How can one small protein grip a surface where oily rings lie between charges of both signs? This site on a bacterial protein-tyrosine-phosphatase presents prolines, tyrosines and a tryptophan alongside acidic side chains and arginines, and any charge that a binder covers must be compensated for the water it loses.

The target sequence is: MKRVLFVCHGNICRSPMAACVLRHLAREKGVEEDALRIDSAATSADELGSPIYPPARRTLEAHGVASDAHRATRLTAKDYDRYDYLLGMDGYNIGNMGRILGKDPQGKVHRLLDFTHNPRDIDDPWYTDDFETTFRDVSEGCEALLAQMGF

The starting binder, a 78-residue miniprotein with three helices, is: DDEDDKLELKFLVKFYRKIVKMARNRKGKGHASNPKMIKQLKQIRKRLEKLVKRNPKLAPKANKLIELVEKLIKKLEQ

Predicted starting complex, target first:
């Protein structure tokens, strides 16, 4: 079993979108349900308990990706031992994850798009209002991640 | 759908309130943050306008928030 935690600032846009997309792609590739555990969390308390932001959910639906029930939760130091991949969306996420998790002796912390041929940040659609670009970016990253994990 | 639109409105109200809190905490400290807050308020207004077009039933609540957003923009531009 591979265990993946997607992390962003609020856990209402980028990280829950990435979780839904990875789950969708894994199912399309025939990955067994117990081969992959997928969760998401926030670096901040800003949106704790909130569901996915509706424009993000609408974007997933428009692309045929099921959106799961979601409530924003906060990243904790204990998550380091609970996951094999702890994946931020941008450099600010990575910095904040370091403050919460401490050292990364096993090299678990990455940006999602670091797995691609074009490593870069995924912009926060909360501020850009561009959920289509976010969807394409998380999809690109999730495809690369599946290949990295051997799927 | 109606529930997603109501939820989106709640997110925009919360975003507006966050900016109000930031404006109160920064009074007398610095003018440099006003352009960023004004940009964010204009985004809230634009999203509220889209929301009303998508779901006219929410117009009374959304238009009240638009009015508050416009008043805060004017205050920050002074």
């Amino acid at each position: 079993m591979k265990r993946v935690l997607f992390v962003c600032h609020g856990n209402i846009c980028r990280s829950p979108m990435a979780a839904c997309v990875l789950r969708h792609l894994a199912r399309e590739k025939g990955v067994e349900e117990d081969a992959l555990r997928i969760d998401s969390a926030a670096t901040s308390a800003d949106e704790l308990g909130s569901p996915i932001y509706p424009p993000a959910r609408r974007t997933l639906e428009a692309h045929g990706v099921a959106s799961d029930a979601h409530r924003a939760t906060r990243l904790t130091a204990k998550d380091y031992d609970r996951y094999d991949y702890l994946l931020g969306m941008d450099g600010y996420n990575i910095g904040n994850m370091g403050r919460i998790l401490g050292k990364d002796p096993q090299g678990k912390v990455h940006r999602l798009l670091d797995f691609t041929h074009n490593p870069r940040d995924i912009d926060d659609p909360w501020y850009t209002d561009d959920f289509e670009t976010t969807f394409r970016d998380v999809s690109e990253g999730c495809e690369a991640l599946l290949a990295q994990m051997g799927f | 759908d109606d529930e997603d639109d109501k939820l989106e409105l709640k997110f925009l109200v919360k975003f507006y309130r966050k900016i109000v809190k930031m404006a109160r905490n920064r009074k007398g400290k610095g003018h440099a943050s006003n352009p960023k807050m004004i940009k964010q308020l204009k985004q809230i207004r634009k999203r509220l306008e889209k929301l009303v077009k998508r779901n006219p039933k929410l117009a009374p609540k959304a238009n009240k928030l638009i009015e508050l957003v416009e008043k805060l923009i004017k205050k920050l531009e002074q």

All structures here are modelled, and the effect of each substitution is judged from the predicted interface, not measured. Each candidate is built from and compared with the working design, the best sequence so far.

What happens with K14->R + P60->K, where binder K14 forms a salt bridge with target E47 and P60, in helix 3, has no lasting contact? Predicted binding is essentially unchanged, so the starting sequence remains the working design. R14 keeps the bridge and adds a hydrogen bond to target S50, while K60 finds no partner. Arginine appears to do much the same job as lysine here.

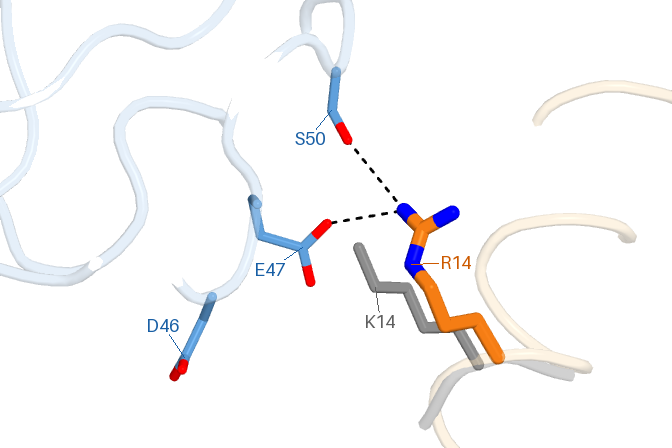
K14->R is shown with the old side chain in gray, the new one in orange, and target D46, E47 and S50 in blue. Each close-up shows one of several predicted models, with close polar atoms joined by dashes; the text follows the consensus of the predictions, so the two can differ.

How does K14->I + Q40->D fare, given that binder K14 pairs with target E47 and Q40 only grazes target Y127? The predicted loss is large, and the candidate has no reliable modelled placement. Isoleucine cannot form the salt bridge, and aspartate brings negative charge toward a partly acidic surface, so either substitution could be responsible.

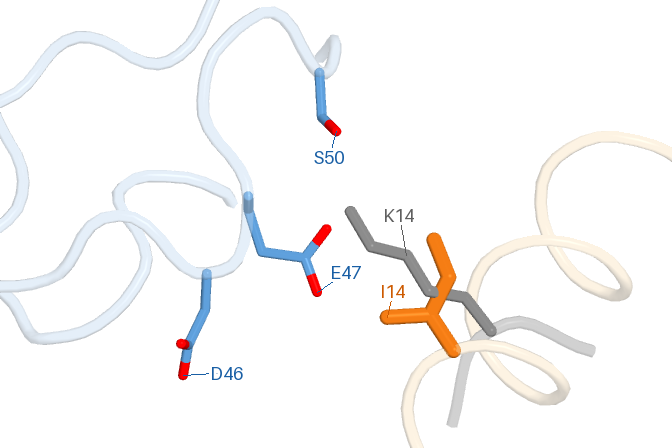
K14->I appears beside target D46, E47 and S50.

Binder E8 lies against target P54 and P55 and pairs with R58, while binder R47 bonds to the backbone of target W126 and pairs with D129. What follows from E8->M + R47->N? The candidate is expected to be a weaker binder. M8 rests on target Y53 and P55, and N47 only brushes Y53, W126 and D129. Losing a salt bridge from each helix, along with the backbone bond, probably outweighs the methionine packing.

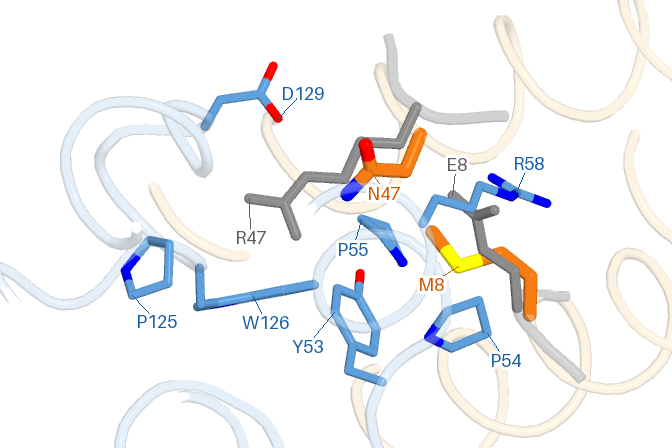
E8->M + R47->N is drawn with target residues including Y53, P55, R58, W126 and D129.

What about E8->D + F11->W, which alters the partner of target R58 and the phenylalanine nestled among target I12, E47, S50, Y53, P54 and W126? It comes out behind in the prediction. D8 still pairs with R58, but W11 touches only target S50, P51, Y53 and P54. The binder shifts, and its D4 trades target R57 for R58. The larger ring may fit poorly, although the shorter acid could also drive the shift.

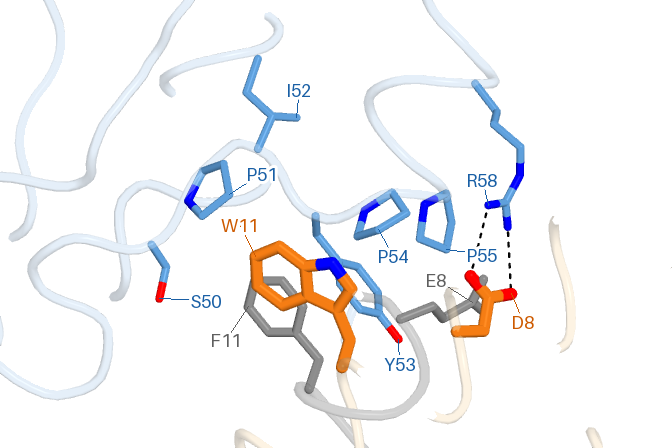
E8->D + F11->W is shown against target S50 through P55 and R58.

Does Q43->V + L76->V matter, when binder Q43 hydrogen-bonds to the backbone of target Y127 and L76 lies outside the interface? Predicted affinity stays about level. V43 just grazes target W126, while binder K46 gains a bridge to target D129 and binder R47 a bond to the target P125 backbone. These may offset the lost hydrogen bond.

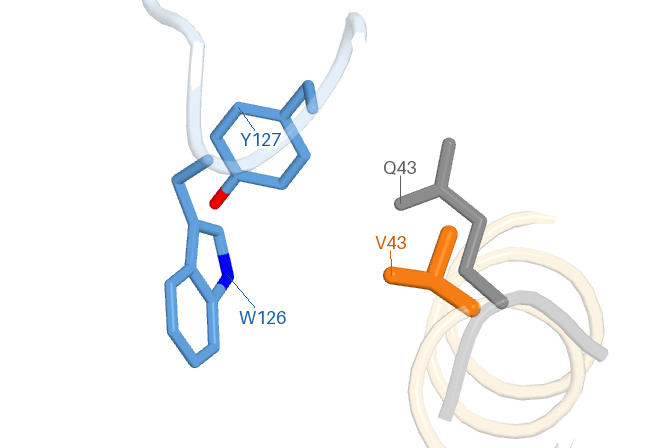
Q43->V appears with target W126 and Y127.

And Q43->V + E67->K, which removes the same bond to target Y127 and reverses a helix 3 charge that has no target partner? Again the prediction hardly moves. This time V43 sits against target W126, as does binder R47. Together, the two candidates suggest that a small nonpolar side chain can stand in for glutamine beside these rings.

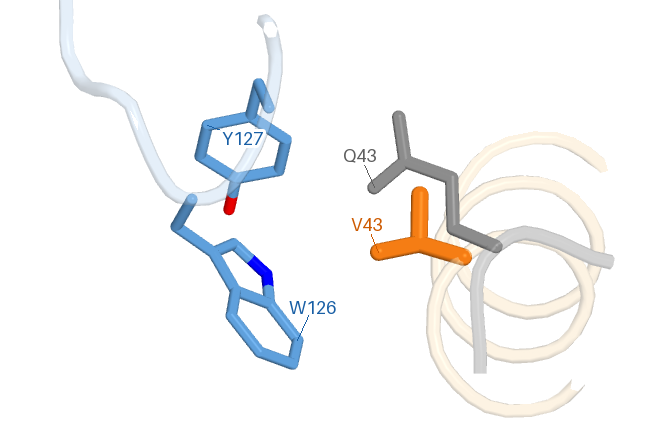
Q43->V in this candidate is drawn beside target W126 and Y127.

Binder F15 leans on target W126 and Y127, and binder Q43 bonds to that tyrosine's backbone. What does F15->L + Q43->E do? Predicted binding is much weaker, with no trustworthy arrangement of the complex to inspect. Leucine offers less surface to the target's rings, and glutamate cannot donate a hydrogen bond and may be repelled by target D129. The two effects may compound.

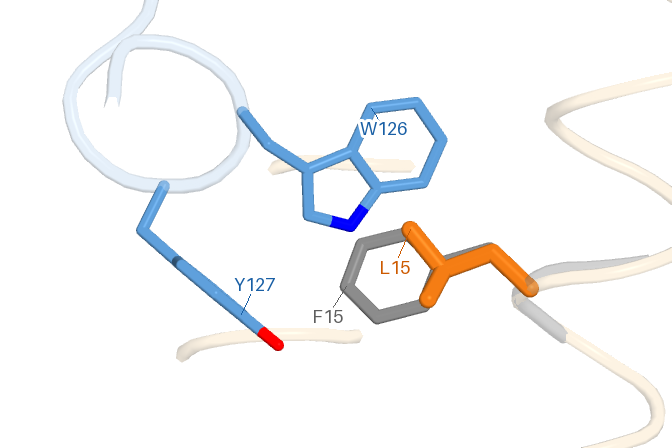
F15->L is overlaid on the working design's pose, next to target W126 and Y127.

How does D5->E + F11->L compare, where binder D5 merely skims target R58 and F11 fills the space between target I12, Y53, W126 and their neighbors? It falls far behind in the prediction. E5 stays as peripheral as D5, but L11 reaches only target Y53. The lost packing at position 11 is the likelier cause, since leucine cannot cover what a broad, flat ring does.

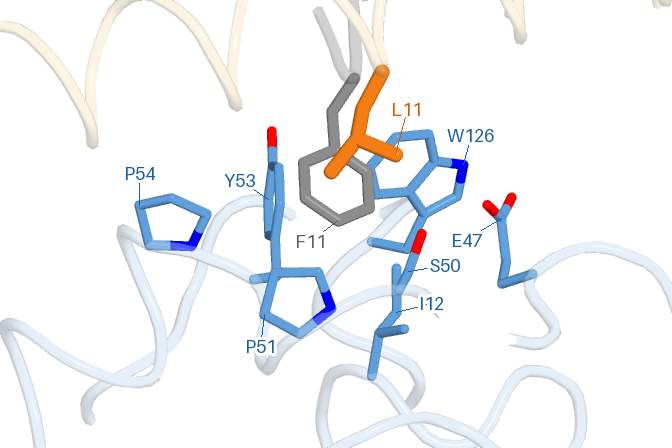
F11->L is shown among target I12, E47, S50, P51, Y53, P54 and W126.

What results from F15->I + K18->I, replacing the ring against target W126 and Y127 and the lysine paired with target D46? Predicted affinity is lower. I15 touches target E47 and W126 but not Y127, and I18 rests on D46 without balancing its charge. Binder E8 also loses its bridge to target R58. Hydrocarbon is plausibly a poor match for the acidic loop, though neither substitution can be blamed alone.

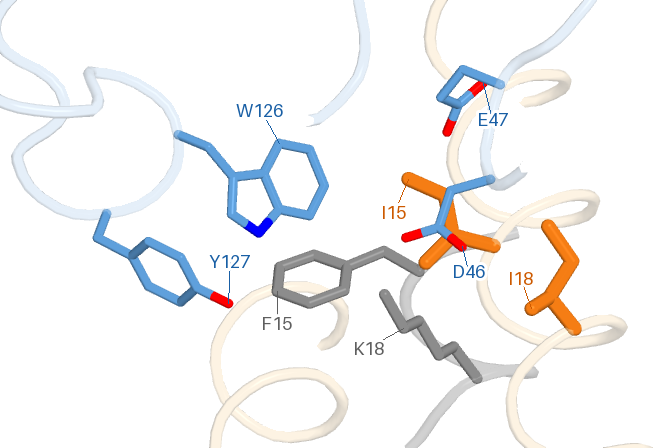
F15->I + K18->I appears with target D46, E47, W126 and Y127.

Where does K14->R + F15->L land, with binder K14 bridging to target E47 and F15 spanning target W126 and Y127? The result is a predicted loss. R14 again engages target E47 and S50, whereas L15 retains only W126. Because K14->R appeared neutral earlier, the missing aromatic ring is the probable cause. The working design is still the starting sequence.

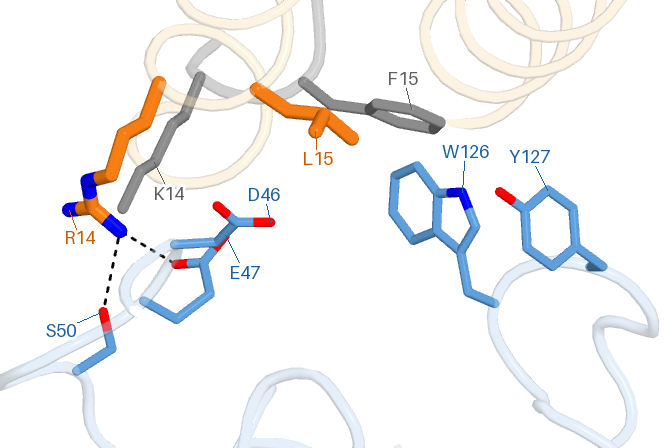
K14->R + F15->L is drawn with target D46, E47, S50, W126 and Y127.

Binder K18 pairs with target D46, and binder R47 holds target D129 and the W126 backbone. What comes of K18->R + R47->K? Predicted binding is stronger, and this becomes the working design. R18 lies along target D46, bonds to its backbone and forms a salt bridge with E47. K47 keeps both polar links and settles against target W126, which binder L12 now touches too. Arginine's branched tip may suit the acidic loop, and slimmer lysine the space by the tryptophan, but their shares cannot be separated.

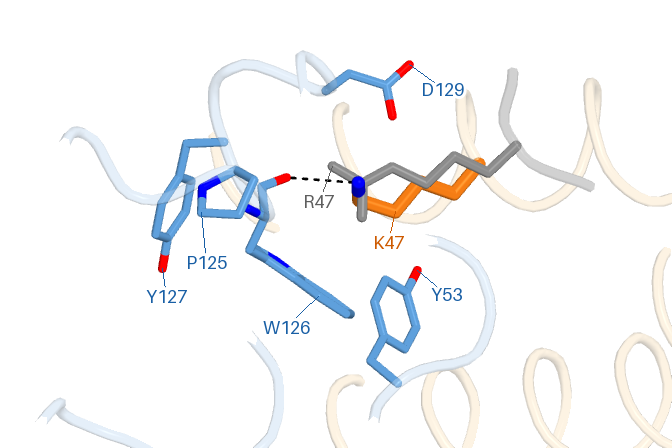
R47->K is shown with target Y53, P125, W126, Y127 and D129.

What is the effect of Q43->V + K46->R, where binder Q43 bonds to the target Y127 backbone and K46 scarcely reaches target D129? The candidate comes out ahead in the prediction, and both substitutions are kept. V43 presses on Y127, while R46 takes over the backbone bond and pairs with D129. Q43->V appeared neutral twice before, which points to the arginine, perhaps helped by valine or the newly adopted K47.

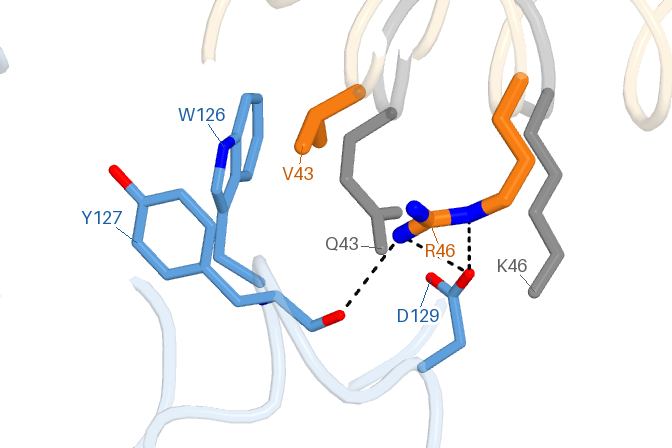
Q43->V + K46->R appears beside target W126, Y127 and D129.

Binder E8 now touches target Y53 and P55 and pairs with R58, while binder F11 sits among target I12, E47, S50, P51, Y53 and P54. How does E8->R + F11->Y turn out? It is expected to be a far weaker binder. R8 puts positive charge near target R58, and binder R46 loses its bond to target Y127. Y11 keeps most of the packing and bonds to the target P51 backbone. Charge repulsion is a likely cause, though the added hydroxyl may also carry a cost.

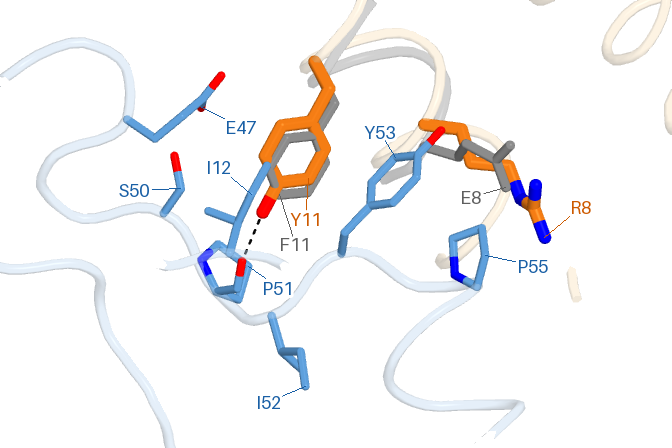
E8->R + F11->Y is drawn with target residues including I12, E47, P51, Y53 and P55.

What does L12->V + E49->R bring, given that binder L12 rests on target W126 and E49 makes no persistent contact? There is a predicted gain, and the pair joins the working design. V12 only brushes W126 and R49 has no partner, so their own contacts do not explain it. Elsewhere, binder F11 regains target W126, F15 regains Y127, and D4 adds a bridge to R58. Valine may leave the rings more room, or the charge reversal may act from a distance.

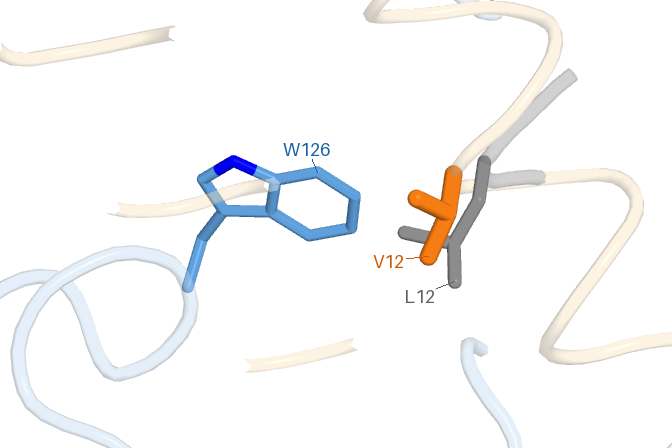
L12->V is shown next to target W126.

How about R18->E + R46->G, when binder R18 pairs with target D46 and E47, and binder R46 holds target Y127 and D129? Predicted affinity drops. Neither new residue keeps a contact, and binder K47 also loses its bridge to D129. Glutamate is probably repelled by the acidic loop, while glycine has no side chain to offer and may loosen helix 2.

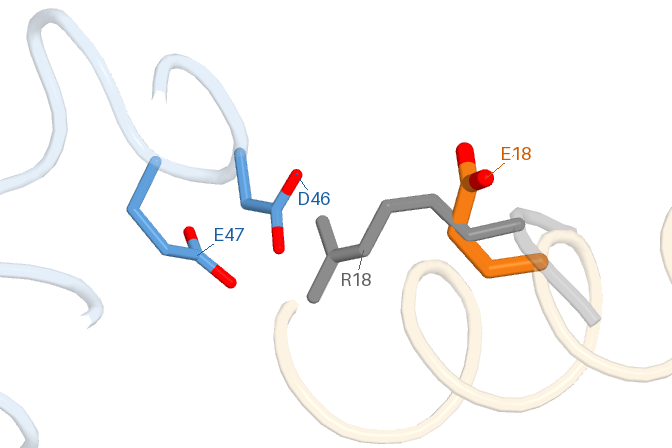
R18->E appears with target D46 and E47.

What happens with G28->N + L76->V, at binder loop and helix 3 positions that do not engage the target? The prediction shows neither gain nor loss, and the working design stands. The new residues also stay clear of the target, which probably explains the tie.

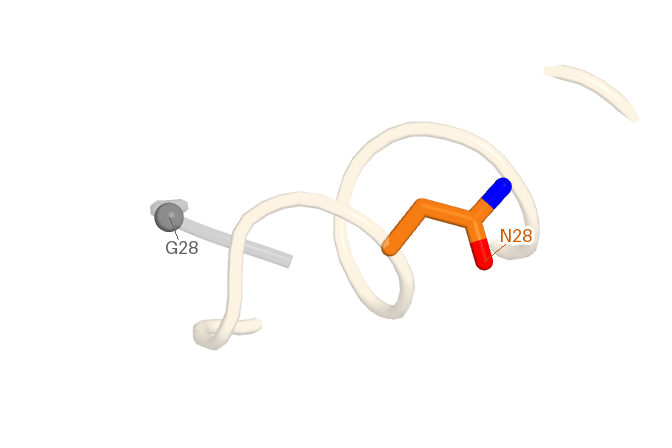
G28->N is shown with the old binder overlaid on the new pose and no target residue near enough to draw.

How does R26->N + K36->R perform, changing a loop arginine and a helix 2 lysine that both lack a regular target partner? Predicted binding is about the same, and neither is adopted. N26 and R36 form no lasting contacts, so the loop's lost charge seems to matter little.

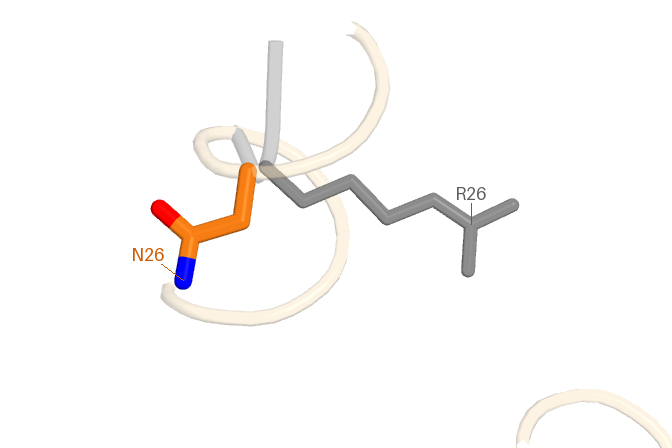
R26->N is drawn with no target residue in range.

What follows from R17->Q + R26->N, which removes two binder arginines with no stable target contact, one in helix 1 and one in the loop? The candidate draws level in the prediction and is not kept. Neither replacement engages the target. Although position 17 adjoins binder R18, positive charge seems to count mainly where it can reach a partner.

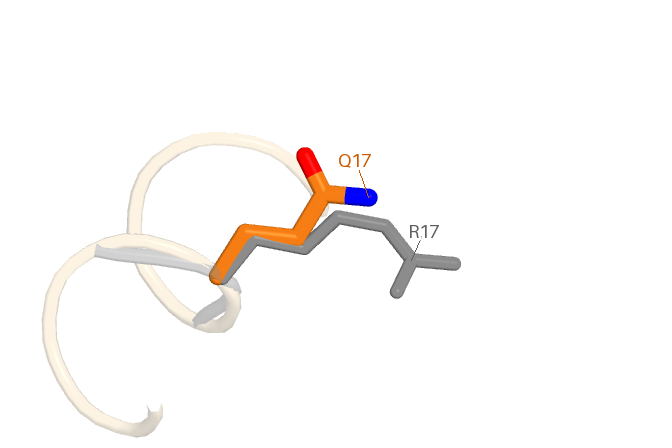
R17->Q is shown with no target residue close enough to include.

The best design overall carries L12->V + K18->R + Q43->V + K46->R + R47->K + E49->R. Its interface is modelled with confidence, and its predicted binding is far stronger than that of the starting design.

Its sequence is: DDEDDKLELKFVVKFYRRIVKMARNRKGKGHASNPKMIKQLKVIRRKLRKLVKRNPKLAPKANKLIELVEKLIKKLEQ

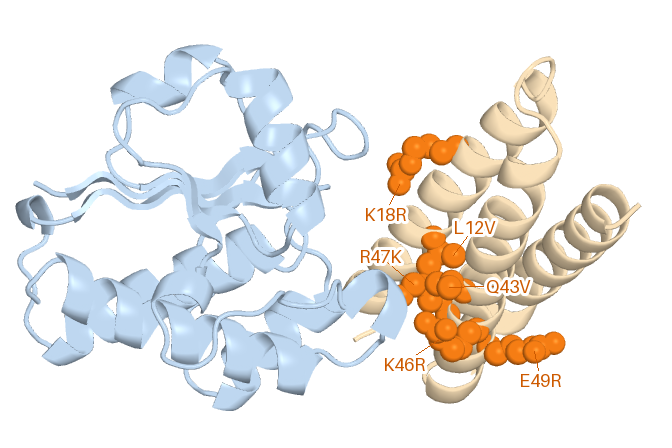
The final complex shows the target in pale blue and the binder in pale orange, with side chains that differ from the start as orange spheres.

For this target, the predictions favor an aromatic center flanked by matched charges. On binder helix 1, F11 sits among target I12, Y53, P54 and W126, and F15 covers target W126 and Y127. Every candidate replacing either phenylalanine falls behind, though always alongside another substitution. At one end of that helix, acidic D4 and E8 meet the target's R57 and R58 patch, with binder L7 on target P51 and P54. At the other, lysine or arginine at 14 and arginine at 18 meet the target's D46 and E47 loop.

On helix 2, the favored arrangement has binder R46, K47 and K50 around target D129, with the first two also bonding to the target backbone. Valine fits at binder positions 12 and 43, beside the target's rings, and R49 accompanies a gain without an evident contact. The predictions argue against shrinking or enlarging the central rings, placing positive charge opposite target R58, and putting acidic or uncharged residues where basic ones pair with the target's acids. The loop and helix 3 substitutions sampled make little predicted difference.